User: The target is a RelE/ParE family toxin of a type II toxin-antitoxin system, from an unclassified Brevundimonas, and may be just one domain of it. The binder is a 75-residue minibinder.

Target sequence: MNRVLLTAAARADIAAALRHSRQTFGPAARARYARLFQLALSAIAEDSDRAGVREVADGLSTYHLRSSGRDLPRPDRVARPRHLIVFRRDGDRIAVVRVLDDRMDLPARLP

Starting binder: QSEKEKFLKRVVKKLSKALKSMKGMSKKEFKENFKKALDLFNEIMSSNASESSKKEARKILSMIASAAYELGENQ

Here is the predicted structure of the unmutated complex.
């Protein structure tokens, strides 16, 4: 099992995501999303090469939250997870460096 | 700092075109460009850039990361 650490930037990103969930959908939605983050971090700790992990640079990978939480009871599920965990690996140590919104409207909207 | 945003937008546009084609960029080239984008993003976020600039930088990096993830899922 890998040792997972959150950088200050990643903690701030998660806090911002949880604040948005609370503001938009209320405290119960925030609680469900917080649990989903915990499950995703545990999944990465268990296997940093698991399904749903994609390497995007040397030692740097992403994991989408939608890959976790499918086995939760219905009241605890997040209907549409929308975040990518970006993490760095070094041996058995994992540092979560950022948490980013997924953006399905790809850069075709850029000039 | 406006110049950093313009540069980041150009990098995103180049990466977006390469990702859609998949034939225009090797895995190595993509990884190098992603790392450059992440490094520039972190530089902007740690700077005295305006909140508007930081919000735009985050949006741009999120688009790159999402594109990489979705294209990988479709391969």
């Amino acid at each position: 099992m890998n040792r997972v650490l959150l950088t200050a930037a990643a903690r701030a990103d998660i806090a911002a995501a949880l604040r948005h969930s609370r503001q938009t959908f209320g405290p119960a939605a925030r609680a469900r999303y917080a649990r989903l983050f915990q499950l995703a971090l545990s999944a990465i700790a268990e296997d940093s090469d698991r399904a749903g992990v994609r390497e995007v640079a040397d030692g740097l990978s992403t994991y989408h939250l939608r890959s976790s939480g499918r086995d939760l009871p219905r009241p605890d599920r997040v209907a549409r997870p929308r975040h990518l965990i970006v993490f760095r690996r070094d041996g058995d140590r994992i540092a979560v460096v950022r948490v980013l919104d997924d953006r399905m409207d790809l850069p075709a909207r850029l000039p | 700092q406006s110049e950093k945003e313009k540069f980041l937008k150009r990098v995103v546009k180049k990466l977006s075109k390469a990702l859609k084609s998949m034939k225009g960029m090797s895995k190595k080239e993509f990884k190098e460009n992603f790392k450059k984008a992440l490094d520039l993003f972190n530089e902007i976020m740690s700077s005295n850039a305006s909140e508007s600039s930081k919000k735009e930088a985050r949006k741009i990096l999120s688009m790159i990361a999402s594109a990489a993830y979705e294209l990988g899922e479709n391969q």

Where do they meet?

Model: The site spans the target's strands around R54 to H64, L84 and R98 to D101, plus the stretch that follows. From the binder's second helix, K31 pairs with target E55, F34 and L38 rest on target L60, and N42 hydrogen-bonds to target R98. From its third, R58 pairs with target D13, E70 pairs with target R66, and Y69 lies against target R54, H64 and L84. All structures and binding effects here come from computation, not experiment.

User: Each candidate alters the parent, the best binder so far. What happens with K to S at position 20, F to R at 34 and E to T at 70?

Model: Predicted binding is weaker, with no reliable pose, so explanations are tentative. Binder R34 would put charge against the target's nonpolar V56 and L60, and T70 cannot keep the salt bridge to target R66. The parent stays.

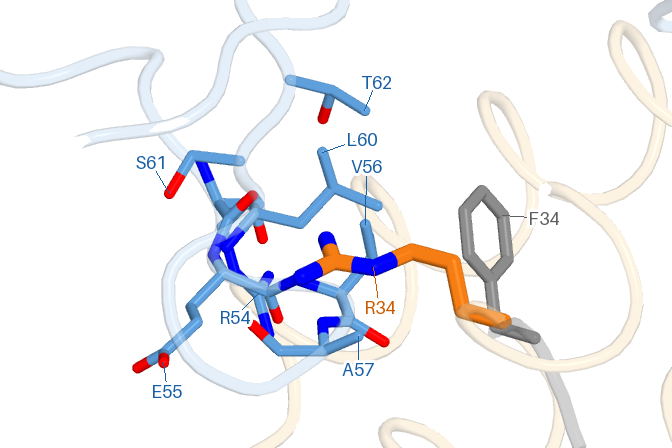
F to R at position 34, overlaid on the parent's pose near target V56 and L60, with the old side chain gray, the new orange and target residues blue. Dashes in these pictures mark polar contacts in a single prediction; some don't hold up in repeat predictions, and the text doesn't count them.

User: What about R to L at position 58, A to G at 65 and G to Q at 72?

Model: That is a predicted loss, with placement uncertain. Binder L58 cannot pair with target D13, and glycine at 65 may loosen the third helix.

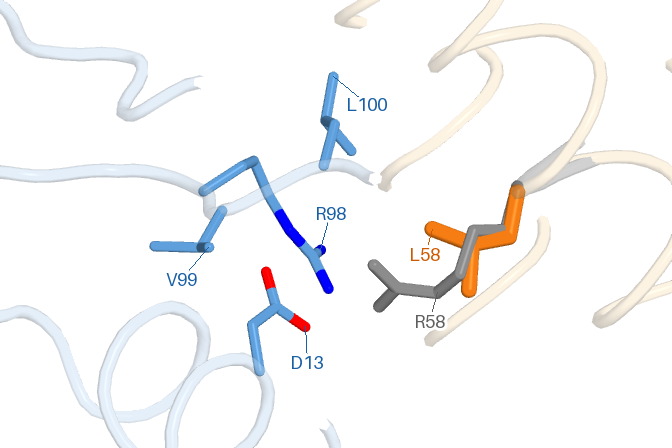
R to L at position 58, overlaid on the parent's pose near target D13, R98 and V99.

User: And K to R at position 13 with A to L at 65?

Model: Predicted binding weakens, and no dependable pose emerges. Binder K13 has no lasting contact, while A65 grazes target L84 and L100, where leucine might be too bulky.

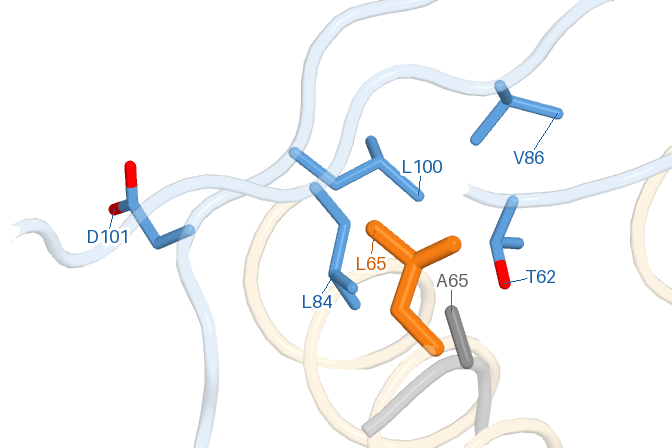
A to L at position 65, overlaid on the parent's pose near target L84 and L100.

User: How do F to Y at position 34, F to L at 41 and Y to F at 69 fare?

Model: They give a predicted loss and an unresolved pose. Though conservative, these replacements alter binder side chains lying on target L60, R98 and H64, respectively. Which one matters is unclear.

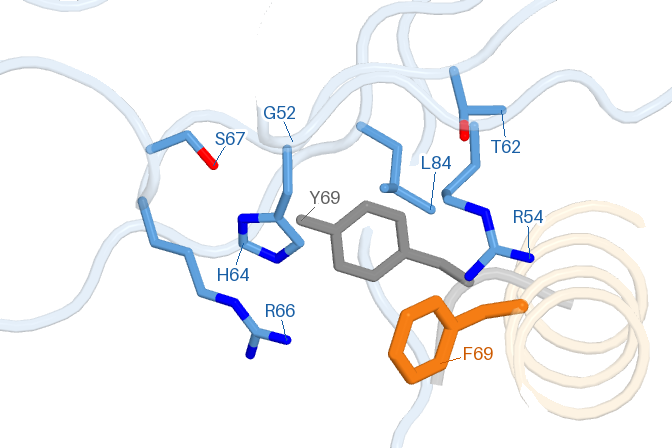
Y to F at position 69, overlaid on the parent's pose near target R54, H64 and L84.

User: Suppose S to D at position 62, M to S at 63 and E to M at 73?

Model: Predicted binding is weaker, and the pose is doubtful. Binder M63 covers target R103, L106, P107 and L110, a patch that little serine probably cannot span.

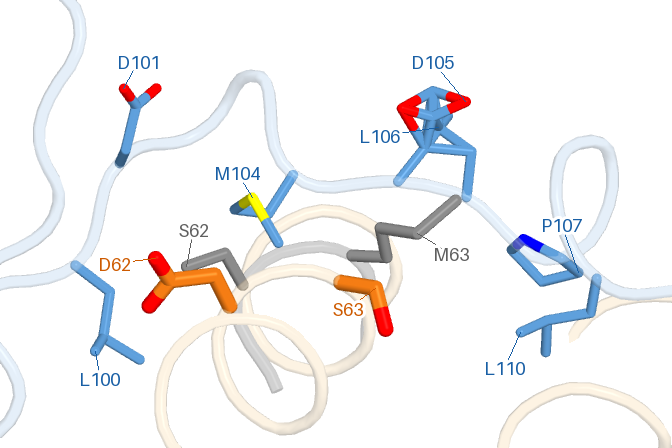
S to D at position 62 and M to S at 63, near target D101, L106, P107 and L110.

User: What of F to M at position 34, L to A at 38 and E to P at 73?

Model: The result is a predicted loss, without a trustworthy pose. Binder F34 and L38 both cover target L60, so trimming them may leave that nonpolar spot exposed.

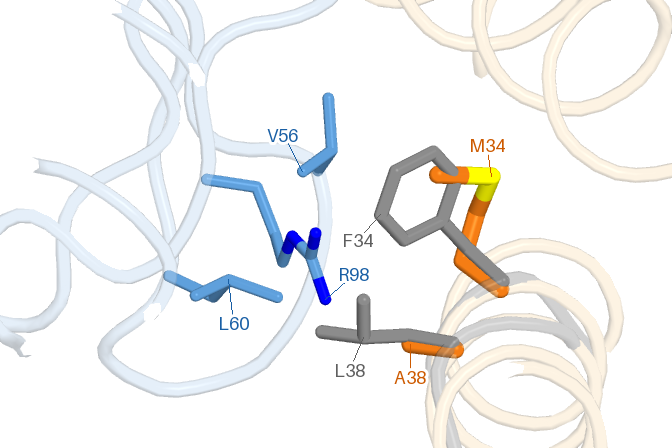
L to A at position 38 and F to M at 34, overlaid on the parent's pose near target V56 and L60.

User: And K to Q at position 13 with L to P at 38?

Model: Predicted binding falls, with the placement unsettled. Proline lacks the backbone hydrogen a helix needs, so it may distort the binder just where L38 meets target L60.

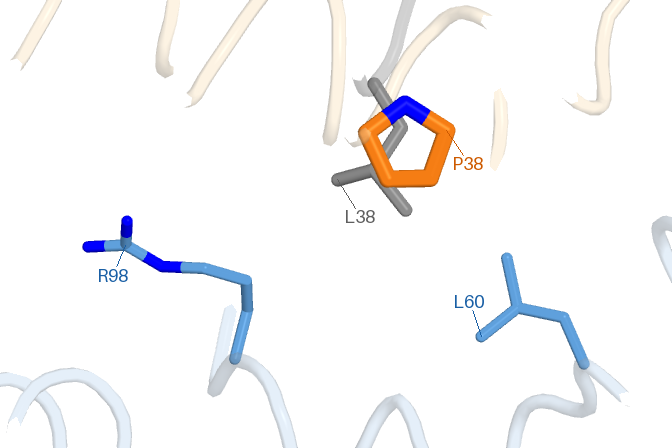
L to P at position 38, overlaid on the parent's pose near target L60 and R98.

User: How about K to M at position 13, K to N at 31 and M to W at 45?

Model: Together they bring a predicted loss and no firm pose. Binder N31, short and neutral, cannot reproduce the salt bridge to target E55, though the other replacements may contribute.

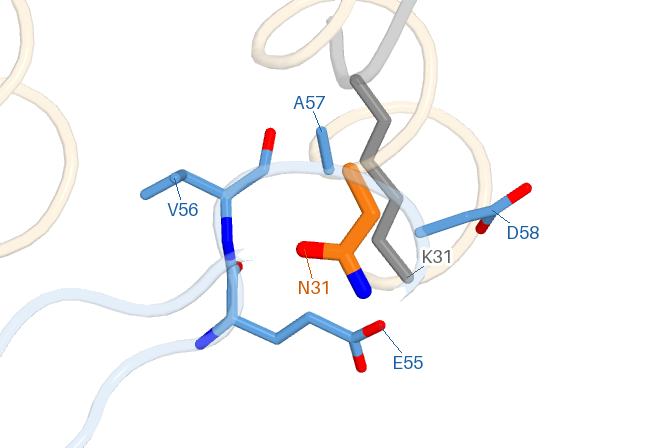
K to N at position 31, overlaid on the parent's pose near target E55, V56 and A57.

User: What do Y to I at position 69 and G to L at 72 do?

Model: They weaken predicted binding and leave the pose uncertain. Branched isoleucine may fit target R54, H64 and L84 less well than the flat ring of binder Y69.

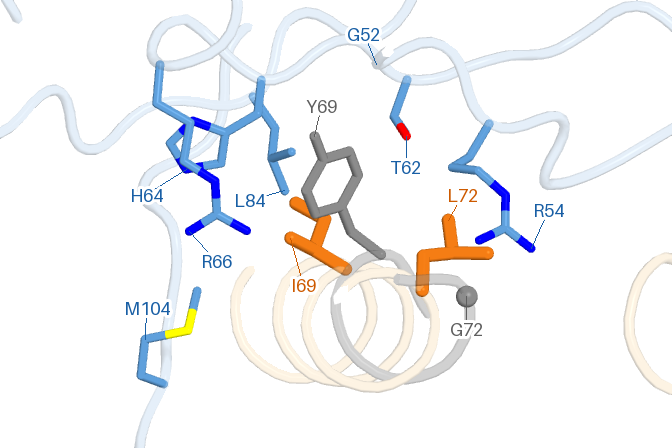
Y to I at position 69 and G to L at 72, overlaid on the parent's pose near target R54 and H64.

User: And S to G at position 16, K to E at 59 and Y to L at 69?

Model: This is a predicted loss, also lacking a credible pose. Binder S16 and K59 only brush the target, making the missing ring at 69 a suspect, though glycine could also destabilize the first helix. The starting design remains the parent.

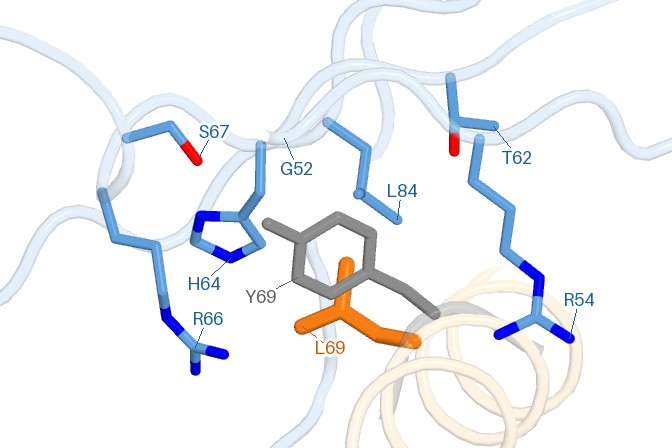
Y to L at position 69, near target R54, H64 and L84.

User: What about V to I at position 12 and L to M at 61?

Model: Predicted binding is far stronger, and this candidate becomes the parent. Binder position 12 has no steady target contact before or after, and M61 rests on target L100 as leucine does. Elsewhere, binder F41 gains target L100, A68 gains target V56, and K31 trades target V56 for a salt bridge to target D58; binder M63 loses target L110. The helices may settle better, but the contacts do not explain so large a gain.

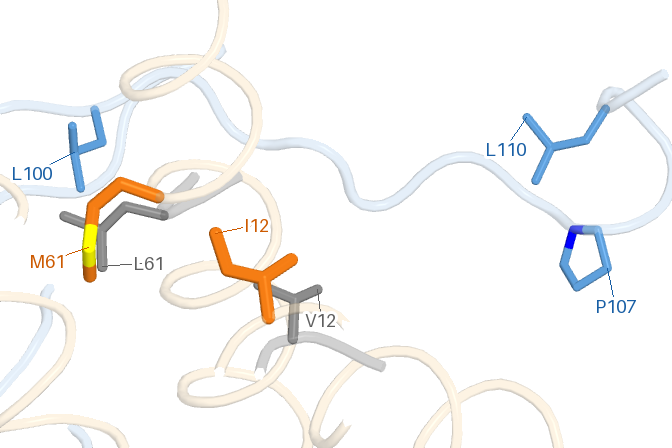
L to M at position 61 and V to I at 12, near target L100, P107 and L110.

User: Now R to Y at position 58, M to K at 63 and Y to H at 69?

Model: Predicted binding is essentially unchanged, so the parent stays. Binder Y58 gives up the salt bridge to target D13 but lies on target L100, D101 and M104. Binder H69 keeps most of tyrosine's contacts and adds target Y63 and a hydrogen bond to target T62. Binder K63 loses target R103, perhaps through charge repulsion, which may offset those additions.

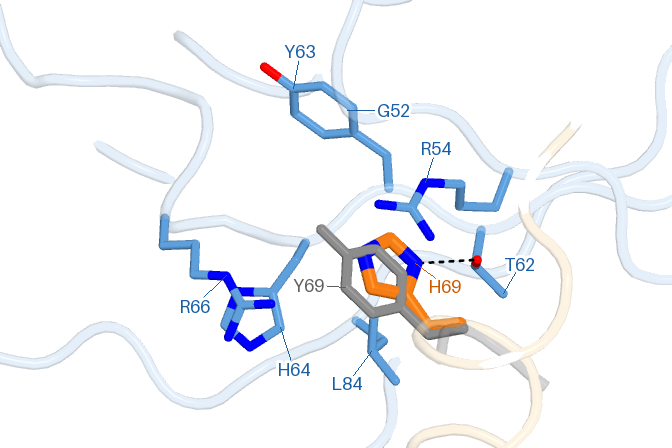
Y to H at position 69, near target R54, T62, Y63 and H64.

User: And A to M at position 68, Y to H at 69 and G to M at 72?

Model: There is no clear predicted change, and the parent is kept. Binder H69 again bonds to target T62, M68 touches target V56 as alanine does, and M72 leans on target R54, which binder E73 now pairs with. Binder K31 loses target D58. Added contacts need not bring a predicted gain.

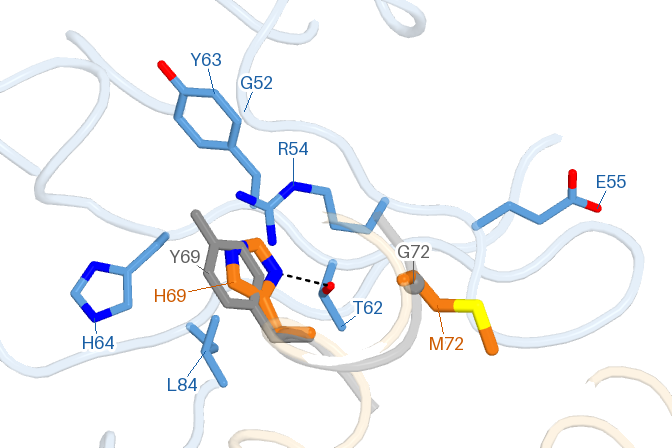
Y to H at position 69 and G to M at 72, near target R54, T62 and H64.

User: What happens with L to F at position 38, Y to H at 69 and G to M at 72?

Model: That is a predicted gain, and all three replacements carry forward. Binder F38 keeps leucine's contacts with target L60 and R98 and extends to target V86 and V97. Binder H69 bonds to target T62, and M72 adds packing and a backbone hydrogen bond at target R54. The larger ring at 38 plausibly fills a nonpolar patch, but the previous candidate also differs at 68, so its effect is not isolated.

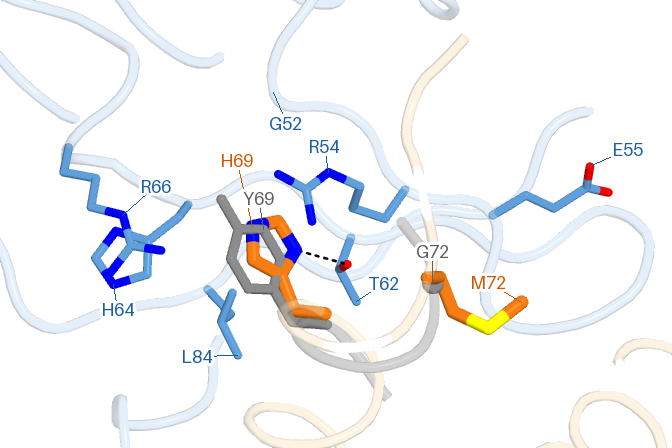
Y to H at position 69 and G to M at 72, near target R54, E55 and T62.

User: How do F to K at position 34 and N to S at 42 fare?

Model: They cause a large predicted loss, with no reliable pose, and are dropped. Binder K34 would set a charge against target V56 and L60, echoing the earlier arginine, and S42 may be too short to bond with target R98.

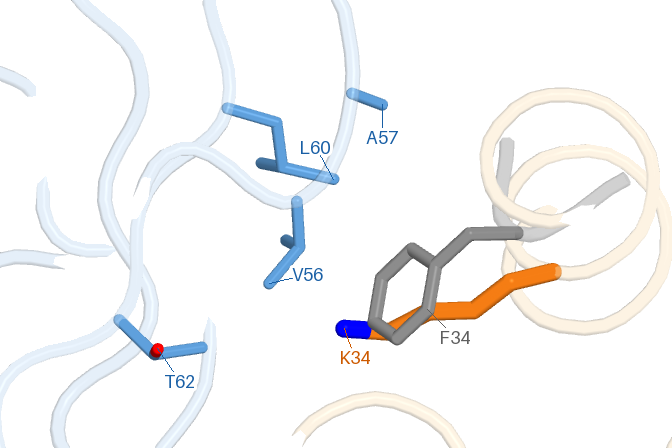
F to K at position 34, overlaid on the parent's pose near target V56, A57 and L60.

User: And R to T at position 58, S to Q at 66 and M to L at 72?

Model: Predicted binding is weaker, so the parent stands. Binder T58 loses target D13 and V99 and finds no substitute. Binder Q66 moves from target R103 and M104 to L84 and D102, losing a backbone hydrogen bond, while L72 shifts its packing from target R54 to V56. The lost polar contacts may account for the result.

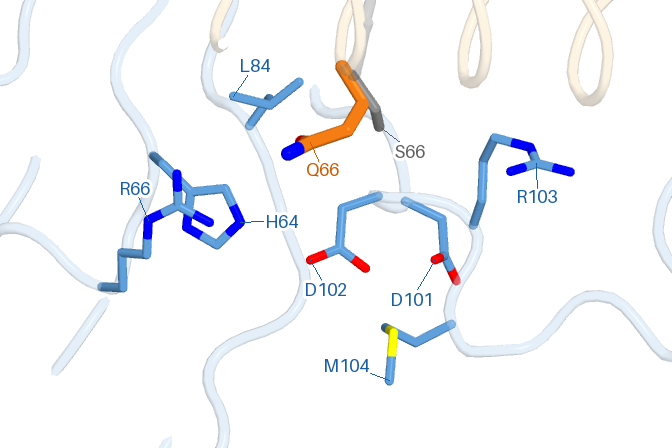
S to Q at position 66, near target L84, D102, R103 and M104.

User: What about K to W at position 20, K to W at 35 and E to R at 70?

Model: Predicted binding holds level, and none is kept. Binder W20 newly reaches target L106, and W35 covers target A57 and L60 while bonding to the backbone of target D58. Binder R70 loses the salt bridge to target R66, possibly cancelling those additions.

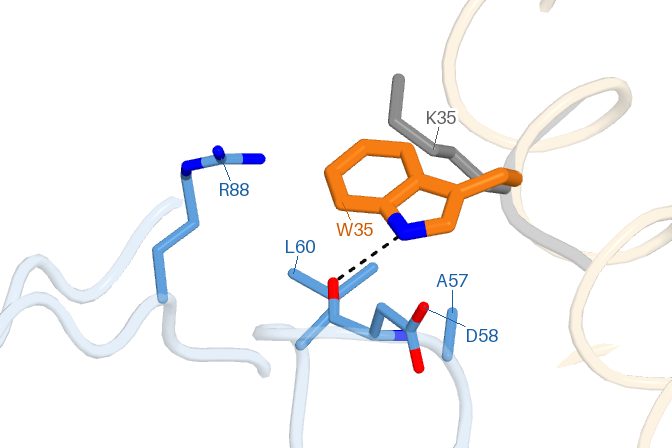
K to W at position 35, near target A57, D58 and L60.

User: Suppose S to F at position 16, F to I at 34 and E to K at 70?

Model: They make little predicted difference, leaving the parent in place. Binder F16 gains target L110, I34 keeps target V56 but swaps L60 for A57, and K70 loses target R66 and M104. A nonaromatic but nonpolar residue at 34 seems tolerable in this combination.

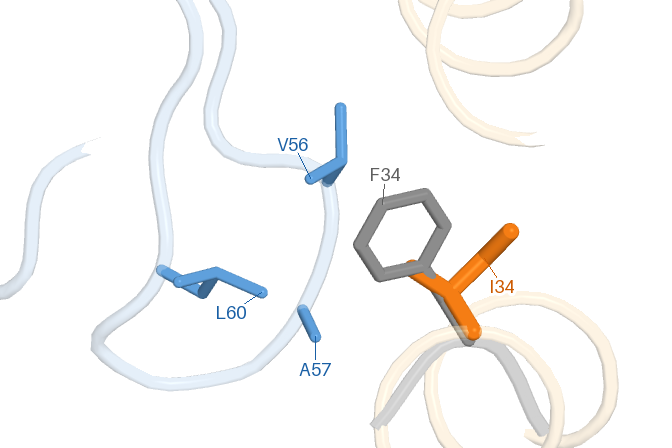
F to I at position 34, near target V56, A57 and L60.

User: And R to Y at position 58, I to L at 60 and A to M at 68?

Model: Predicted binding strengthens, and this candidate becomes the parent. Binder Y58 abandons target D13 but packs against target L100 and D101 and hydrogen-bonds to the backbone of target V99 and D101. It also removes a positive charge beside target R98. Binder L60 only grazes target P111, and M68 keeps target V56, while binder N42 and S66 lose hydrogen bonds. Y58 and M68 each appear in an earlier neutral candidate, so neither can take sole credit.

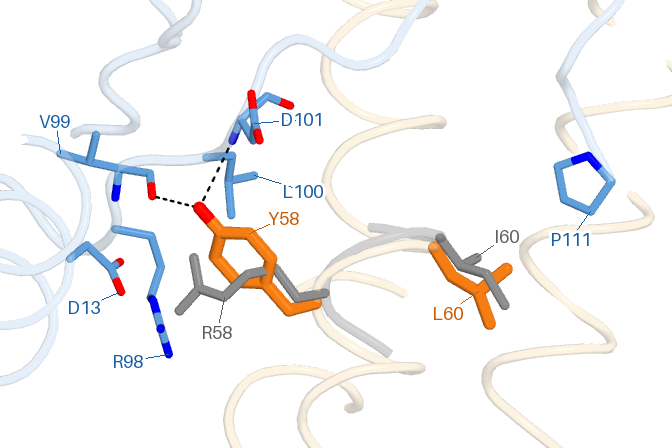
R to Y at position 58 and I to L at 60, near target V99, L100, D101 and P111.

User: Which design is best overall, and what does this target want?

Model: That latest candidate is best, with a confidently modelled interface and far stronger predicted binding than the start. It carries I12, F38, Y58, L60, M61, M68, H69 and M72.

Final binder: QSEKEKFLKRVIKKLSKALKSMKGMSKKEFKENFKKAFDLFNEIMSSNASESSKKEAYKLMSMIASAMHELMENQ

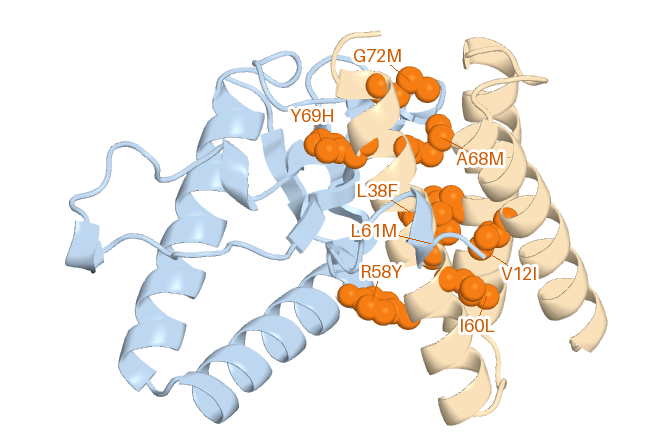
The whole final complex, with the target pale blue, the binder pale orange and side chains that differ from the start as orange spheres.

The predictions favor a nonpolar face on the binder's second helix: F34 over target V56 and L60, F38 reaching target V86 and V97, and F41 on target R98 and L100. On the third helix, they favor tyrosine at 58 along target V99 to D101, histidine at 69 bonding to target T62, and methionines at 68 and 72 beside target V56 and R54. Methionine at 61 with isoleucine at 12 is also favored, for unclear reasons. Binder K31, D39, E70 and E73 complement target E55, R88, R66 and R54, although the charge at 70 appears negotiable.

The predictions argue against positive charge at binder position 34, alanine or proline at 38, leucine or threonine at 58, and purely nonpolar residues at 69. These preferences all come from combined replacements, so each remains an inference.